The target is a bacterial cytokinin riboside 5'-monophosphate phosphoribohydrolase: MAELKSLCVFCGSKSGDDGQFGETARALGEALAKNGTELVYGGGEKGLMGITASAARDAGGEVYGVIPRFLTEIEGILEDIHHEVVETMHERKMLMFDRSDAICALPGGIGTLEEIVELLSWRRLNLHRKPLILCNVEGYWHPFVTLLQHMVDRGFADPELMTDIVEVDGVEGVIPAATDRLLRHRV

The starting binder is a nanobody: EVQLVESGGGLVQPGGSLRLSCAASGFTVSDVDMSWVRQAPGKGLEWIGEILYNGNTNYNPSLKSLVTISRDNSKNTLYLQMNSLRAEDTATYYCTALVNKGYGGRVQKYYWGQGTTVTVSS

A model of the two together, with the target as the first chain:
């Protein structure tokens, strides 16, 4: 039976400038459905969010979207999935986090970055131990990892920060990495 | 180049035992945390257990009495011993490793092999 019941995916509400971003999002949605893992995501119908969620839904997977009321016009609402409408971005992130066994990031903009940073900050404060997986798409998150290392080098973050992140080579590694990391944190 | 190559799978009768091997290259098995996972036909991935760099092991509670993970540092090889095999243990078995190779060595990177198939059947 699947050990990974749910995966939160943070990703862009846009599709970026390279078809590989969209293809990665589609492949992840399909993989989650095939594994029997619920997709927990931001609820929007646009960009990588919409591509990931549509692929999971269309492959017969369970999809749970969390969207603030004020973003429903901007991000849209994906049809034929379970939605939770909340009032604030903080409620959105808390519900997505609480429902999920692990977190995966695909490429995205400032909102995606903010979500990743908040989760890393929560780990520093010992508020959670859930796995955080960076899915490599053409090195998209490399500048962010470089920034984190800079913080460590300049004495503003502990070296352990760098161990909170796991890179995977593409979609096929996401579920295995998340599953493996999830059970390590139980003990 | 990091590689993990599983072997030792095959057909085995219910109640039997089997030892799987995972030959590692590109890193030293005693320097990293390694795991075994499996996937039965039509099912999701299931975590079996791990051996940490320091030699400590942890197991999926549902499998703990049936499996043992070990390594041979001189052969750079990880092992999975399985006993009292049942039809539900039919799966493809994969070894995995977290190696400090992600983003130029700044973070860990997850590797897994191609798998070896075990069929438990009369």
């Amino acid at each position: 039976m699947a050990e990974l019941k749910s995966l939160c995916v943070f990703c862009g509400s846009k599709s970026g400038d390279d078809g590989q971003f969209g293809e990665t999002a589609r492949a992840l949605g399909e993989a989650l459905a095939k594994n029997g893992t619920e997709l927990v995501y931001g609820g929007g119908e646009k960009g990588l969010m919409g591509i990931t969620a549509s692929a999971a839904r269309d492959a017969g997977g369970e999809v749970y979207g969390v969207i603030p009321r004020f973003l429903t016009e901007i991000e849209g609402i994906l049809e034929d999935i379970h939605h939770e409408v909340v009032e604030t971005m903080h409620e959105r992130k808390m519900l997505m986090f609480d429902r999920s066994d692990a977190i995966c990031a695909l490429p995205g903009g400032i909102g995606t970055l903010e979500e990743i940073v908040e989760l890393l900050s929560w780990r520093r404060l010992n508020l959670h131990r859930k796995p955080l997986i960076l899915c490599n798409v053409e090195g998209y998150w490399h500048p962010f990892v470089t920034l984190l290392q800079h913080m460590v080098d300049r004495g503003f973050a502990d070296p352990e920060l760098m161990t909170d992140i796991v890179e995977v080579d593409g979609v096929e590694g996401v579920i295995p990495a998340a599953t493996d990391r999830l059970l390590r944190h139980r003990v | 180049e990091v590689q993990l190559v599983e072997s030792g799978g095959g057909l085995v009768q219910p109640g039997g035992s089997l030892r799987l091997s995972c030959a590692a290259s590109g890193f030293t098995v005693s320097d990293v945390d390694m795991s075994w996972v499996r996937q039965a036909p039509g099912k999701g991935l299931e975590w079996i257990g791990e051996i940490l760099y320091n030699g400590n092991t942890n197991y999926n509670p549902s499998l703990k009495s049936l499996v043992t993970i070990s390594r041979d540092n001189s052969k750079n090889t990880l092992y999975l011993q399985m006993n009292s095999l049942r039809a539900e243990d039919t799966a493809t078995y994969y070894c995995t490793a977290l190696v400090n190779k992600g983003y130029g060595g700044r973070v860990q990177k997850y590797y897994w092999g191609q798998g070896t198939t075990v069929t438990v059947s009369s």

The site spans a target strand, V166 to D169, and the helices beside it. The binder's CDR3 loop pairs with the backbone of target E167 and reaches the helix bearing H142 and V145, while its framework lies along the target helix bearing P176 and D180. Numbering runs sequentially along each chain, without an antibody scheme. All structures and binding effects here are computed, and none has been tested by experiment.

Each round edits the incumbent, the best design so far. What does Y103->E in CDR3 do in round 1?

Prediction: Binding is essentially unchanged. Tyrosine rests against target W141, H142, V145 and E167. Glutamate gives up W141 and brings a like charge near E167, but hydrogen-bonds to target N136 and H142, so the changes may cancel.

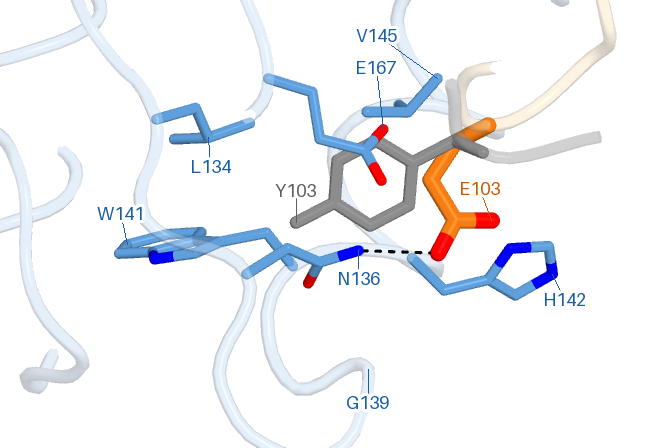
Y103->E is shown with the old side chain in gray, the new one in orange and target residues, including N136, H142 and E167, in blue. In every panel, a dashed line is a polar contact in that particular model; the text follows the consensus of the predictions, so the two can differ.

In round 2, how does K109->Y in CDR3 fare?

Prediction: The variant is predicted to bind more weakly. Lysine forms a salt bridge with target D169 and lies against E167. Tyrosine hydrogen-bonds to E167 but cannot supply the charge, and binder Y103 loses its contacts with target W141 and E167. Either loss could contribute.

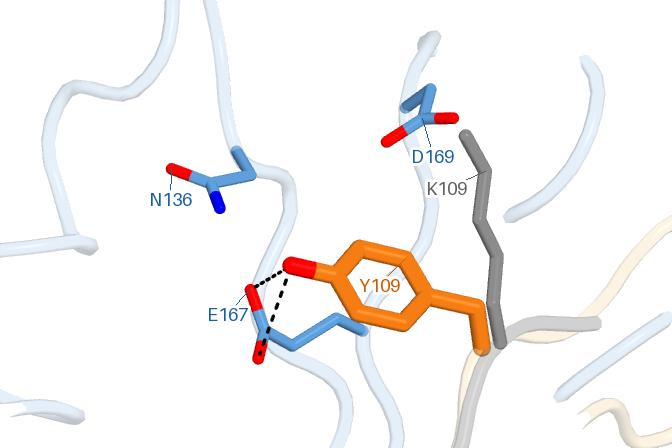
K109->Y is shown beside target N136, E167 and D169.

Round 3 moves one residue back. What comes of Q108->V?

Prediction: Modelled binding stays level. This position holds target E167 backbone to backbone, which valine also does. Its added contact with target V166 brings no evident benefit.

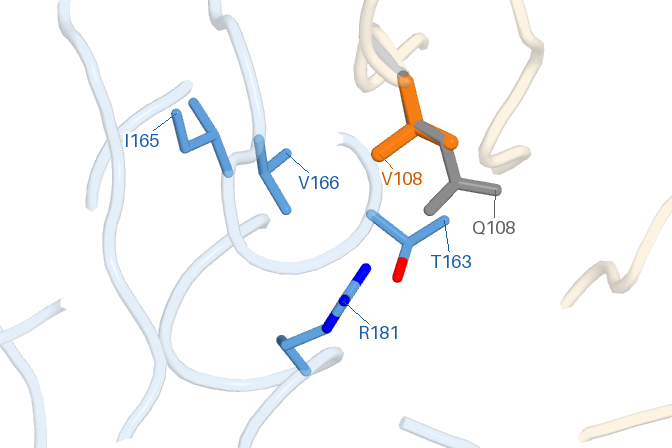
Q108->V appears with target I165, V166 and R181.

What happens in round 4 with L98->R, near the base of CDR3?

Prediction: The predicted loss is large. Leucine sits against target V166 and R181, whereas the arginine variant cannot be placed reliably on the target. Repulsion from target R181 and nearby R184 is a plausible cause.

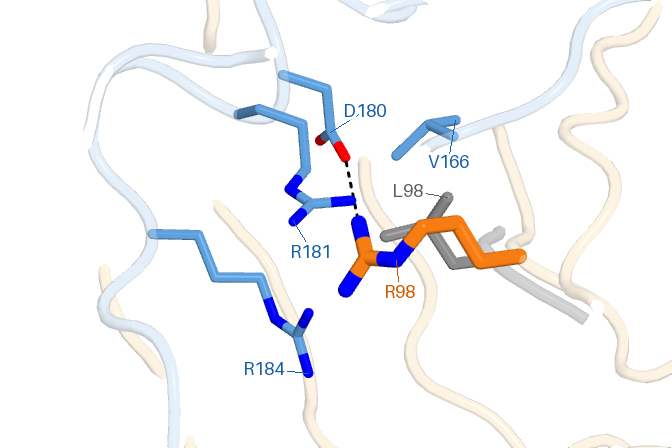
L98->R is drawn among target V166, D180, R181 and R184.

How does CDR3 take V107->P in round 5?

Prediction: Predicted binding is reduced. Valine touches target I165, while proline meets target V145 and M162 instead. Binder Y103 also comes away from target W141, H142 and V145, suggesting that proline's constrained backbone reshapes the loop at a neighbor's expense.

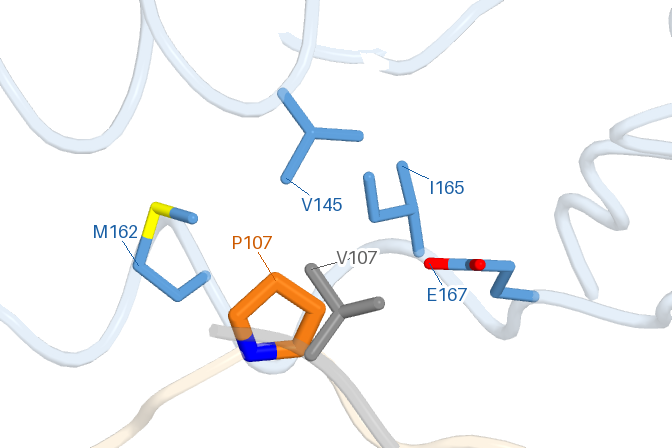
V107->P is shown with target V145, M162 and I165.

Round 6 returns to binder position 109. What does K109->N do?

Prediction: The variant is predicted to bind far more weakly, and no dependable bound arrangement emerges. Asparagine is short and neutral, so it probably sacrifices both lysine's salt bridge to target D169 and its reach along target E167.

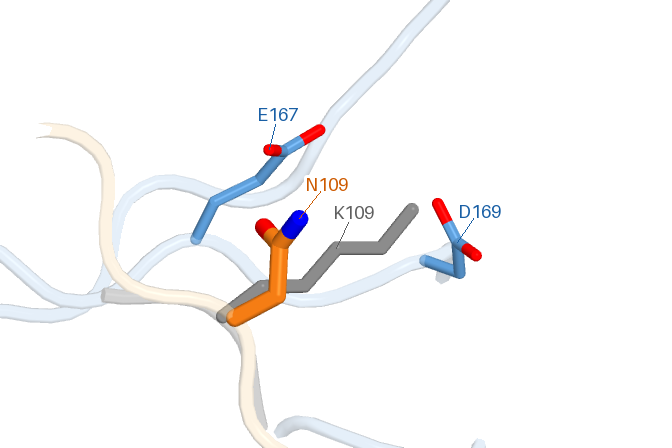
The K109->N variant is laid onto the earlier design's pose, beside target E167 and D169.

In round 7, what follows from Y110->R in CDR3?

Prediction: The predicted effect is strongly negative. Tyrosine lies against target P176, A177 and D180 and hydrogen-bonds to the backbone of P176. With arginine, the binder's placement becomes uncertain. A flexible, charged chain seems a poor substitute for a flat ring here.

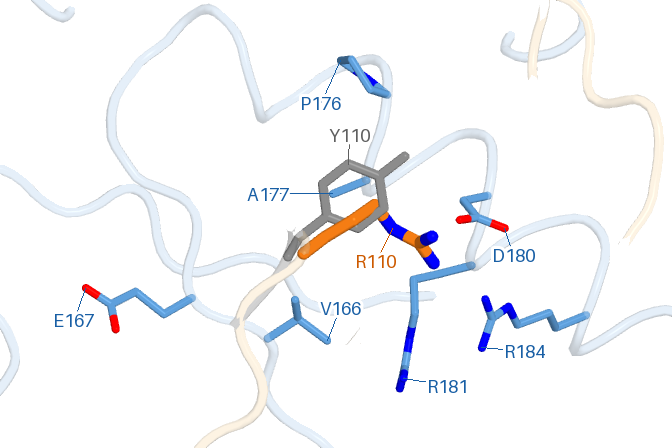
The Y110->R variant is overlaid on the earlier design's pose, near target P176, A177 and D180.

And what of Y110->F, at the same position, in round 8?

Prediction: Predicted binding is greatly improved, and this variant becomes the incumbent. Phenylalanine keeps the ring contacts with target P176, A177 and D180 and the backbone pairing with E167, while dropping the hydrogen bond to P176. Elsewhere, binder E46 meets target A2, and binder W47 touches target T179 and shifts its hydrogen bond to the backbone of D180.

The hydroxyl may have cost more to bury than its bond repaid, or its removal may let the framework settle differently. A hydrogen bond in a model is not necessarily an asset.

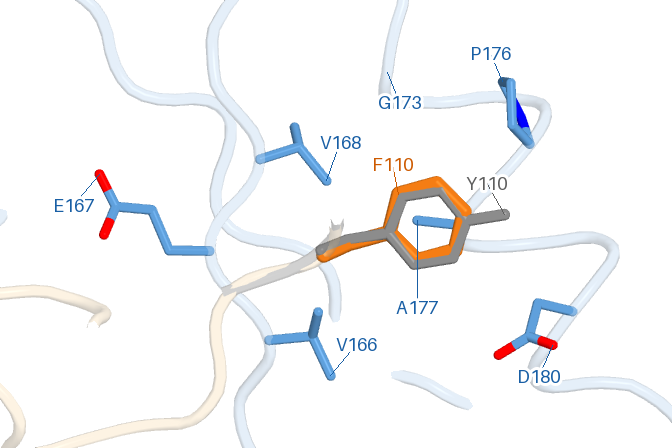
Y110->F appears with target E167, P176, A177 and D180.

With binder F110 now in place, how does K109->Y fare in round 9?

Prediction: This time the predicted effect is neutral. The salt bridge to target D169 again disappears while contact with E167 remains. Binder Y103, however, avoids the losses of round 2 and gains contacts with target Q149 and M162. The edit's cost apparently depends on the surrounding design. The incumbent keeps K109.

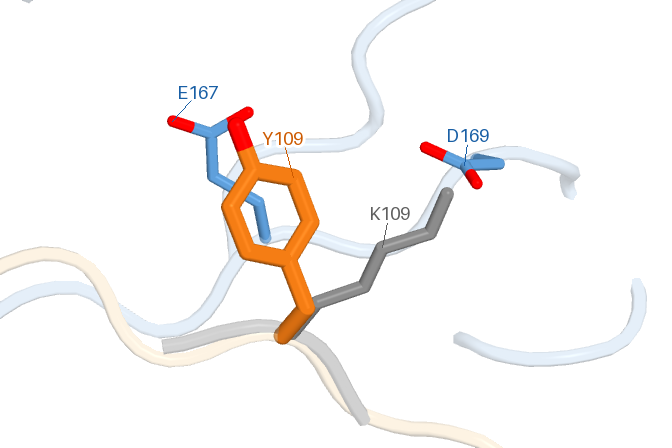
K109->Y is drawn next to target E167 and D169.

Round 10 turns to CDR2. What does L52->F bring?

Prediction: It brings a predicted loss. Leucine only grazes target R184, and phenylalanine finds no lasting contact. Binder E46 also leaves target A2 and E3, and binder W47 leaves target T179, so the larger ring may disturb the framework's fit indirectly.

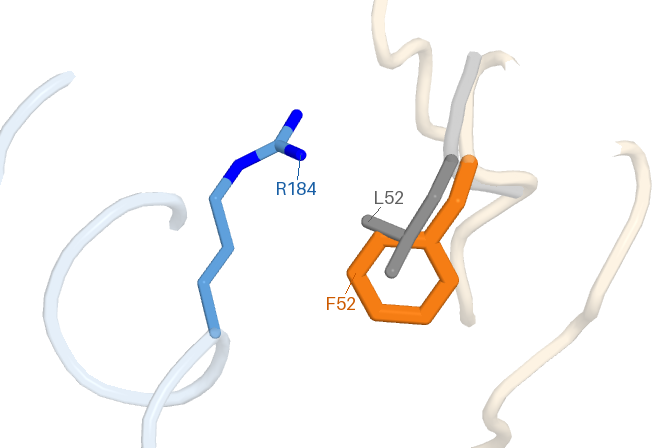
L52->F is shown with target R184.

In round 11, what is the effect of L98->E in CDR3?

Prediction: The variant is predicted to bind more tightly and becomes the incumbent, carrying both E98 and F110. Leucine touches target V166, R181 and R184. Glutamate retains V166 and R181 and adds a salt bridge to R181, which apparently outweighs the like charge of nearby target D180. Binder N60 also gains a hydrogen bond to target E3. Set beside the arginine of round 4, this suggests that the sign of the charge matters here.

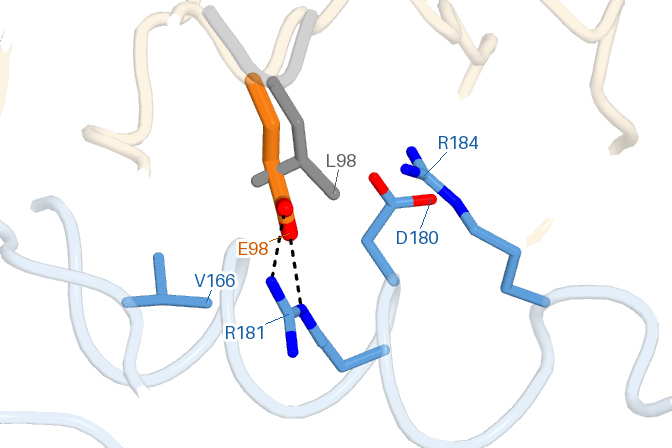
L98->E is drawn among target V166, D180, R181 and R184.

What does round 12 show for R106->N in CDR3?

Prediction: Predicted binding is about the same. Arginine hydrogen-bonds to target H142 and lies along V145 and Q149, whereas asparagine touches and hydrogen-bonds to Q149. Neighboring binder residues gain contacts while binder E50 loses its salt bridge to target R184, possibly an even trade.

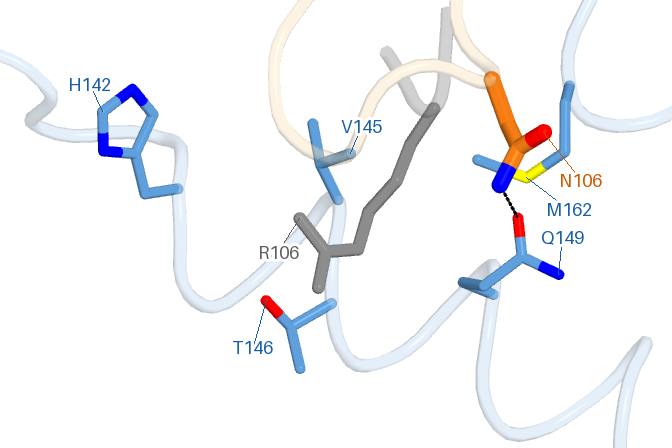
R106->N appears with target H142, V145 and Q149.

How does the design respond to F110->V in round 13?

Prediction: Predicted binding is sharply reduced, and the complex has no trustworthy arrangement. Valine is hydrophobic but probably too short to cover target P176 and A177 as the ring does, so nonpolar character alone seems insufficient.

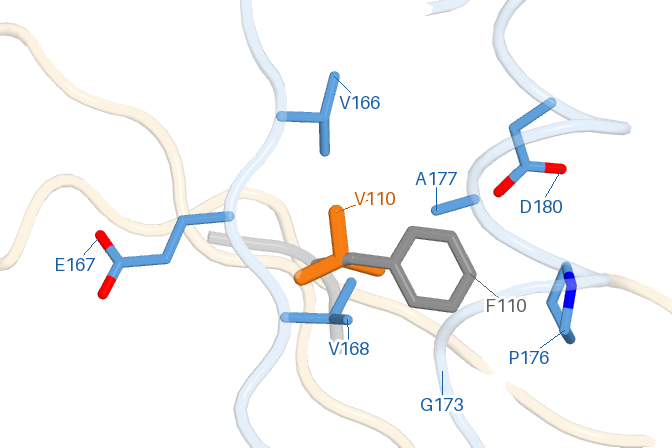
F110->V is shown near target E167, P176 and A177.

What about F110->T in round 14?

Prediction: This too is a large predicted loss, with the binder's position unresolved. Threonine is about the size of valine, and its hydroxyl presumably cannot make up for the ring's missing contact with target P176 and A177.

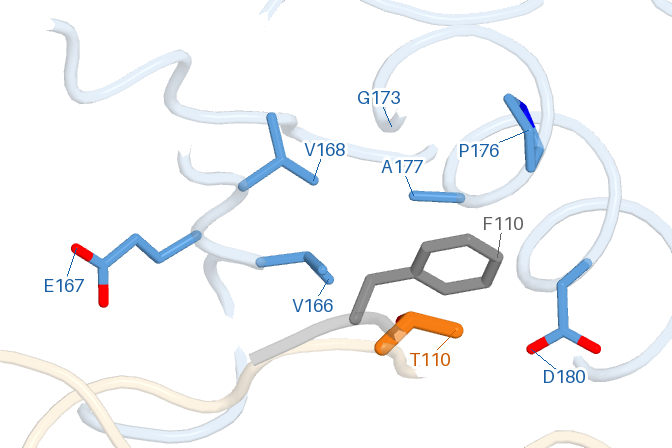
F110->T is drawn near target E167, P176 and A177.

In round 15, what does R106->L do in CDR3?

Prediction: Computed binding holds steady. Leucine preserves arginine's contacts with target V145 and Q149 without the hydrogen bond to H142. Binder Y103 gains a hydrogen bond to target T146, while binder T96 loses its bond to target D180. Together with round 12, this suggests that position 106 does not need a positive charge. The incumbent stays.

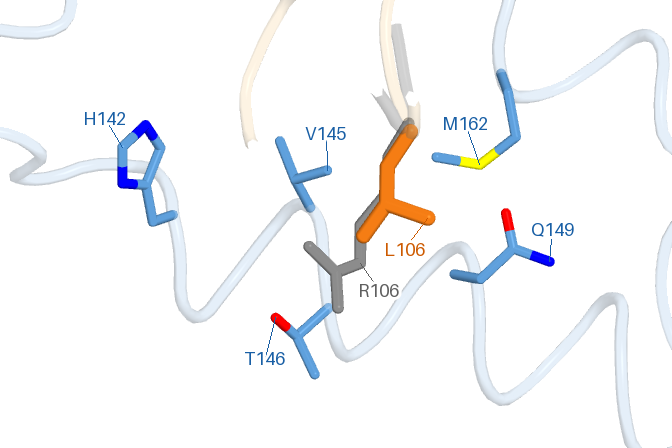
R106->L appears with target H142, V145 and Q149.

The best design overall carries Y110->F and L98->E and is predicted to bind far more tightly than the start: EVQLVESGGGLVQPGGSLRLSCAASGFTVSDVDMSWVRQAPGKGLEWIGEILYNGNTNYNPSLKSLVTISRDNSKNTLYLQMNSLRAEDTATYYCTAEVNKGYGGRVQKFYWGQGTTVTVSS

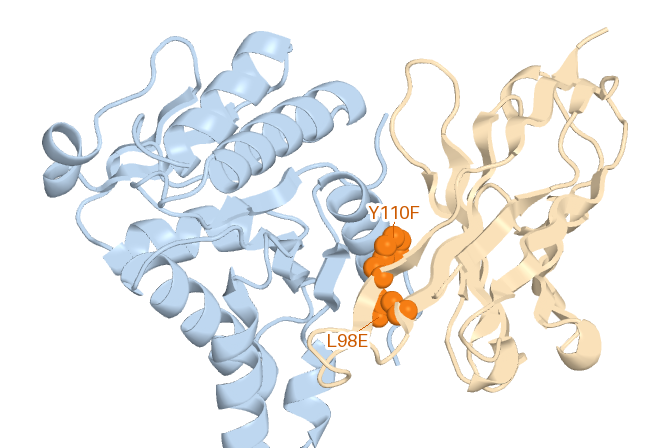
The whole final complex shows the target in pale blue and the binder in pale orange, with the side chains from L98->E and Y110->F as orange spheres.

The predictions favor, above all, a phenylalanine at binder position 110, resting on target P176 and A177. Tyrosine serves much less well, and arginine, valine and threonine each bring a large predicted loss. At binder position 98 they favor a glutamate that can pair with target R181, and they strongly disfavor arginine. At binder position 109 they favor a side chain long enough to lie along target E167. Lysine, which also reaches target D169, is the safest choice, while tyrosine is tolerated only in the F110 design and asparagine is best avoided.

Around these, binder positions 108 and 110 pair with the backbone of target E167. Binder S35, W47 and T96 hydrogen-bond to target D180, binder L45 and W112 cover target P176, and binder E50 pairs with target R184, although no edit tests those side chains. Binder positions 103, 106 and 108 accept the replacements tried without a predicted gain. The predictions discourage proline at binder position 107 and phenylalanine at 52, both of which cost contacts elsewhere in the interface.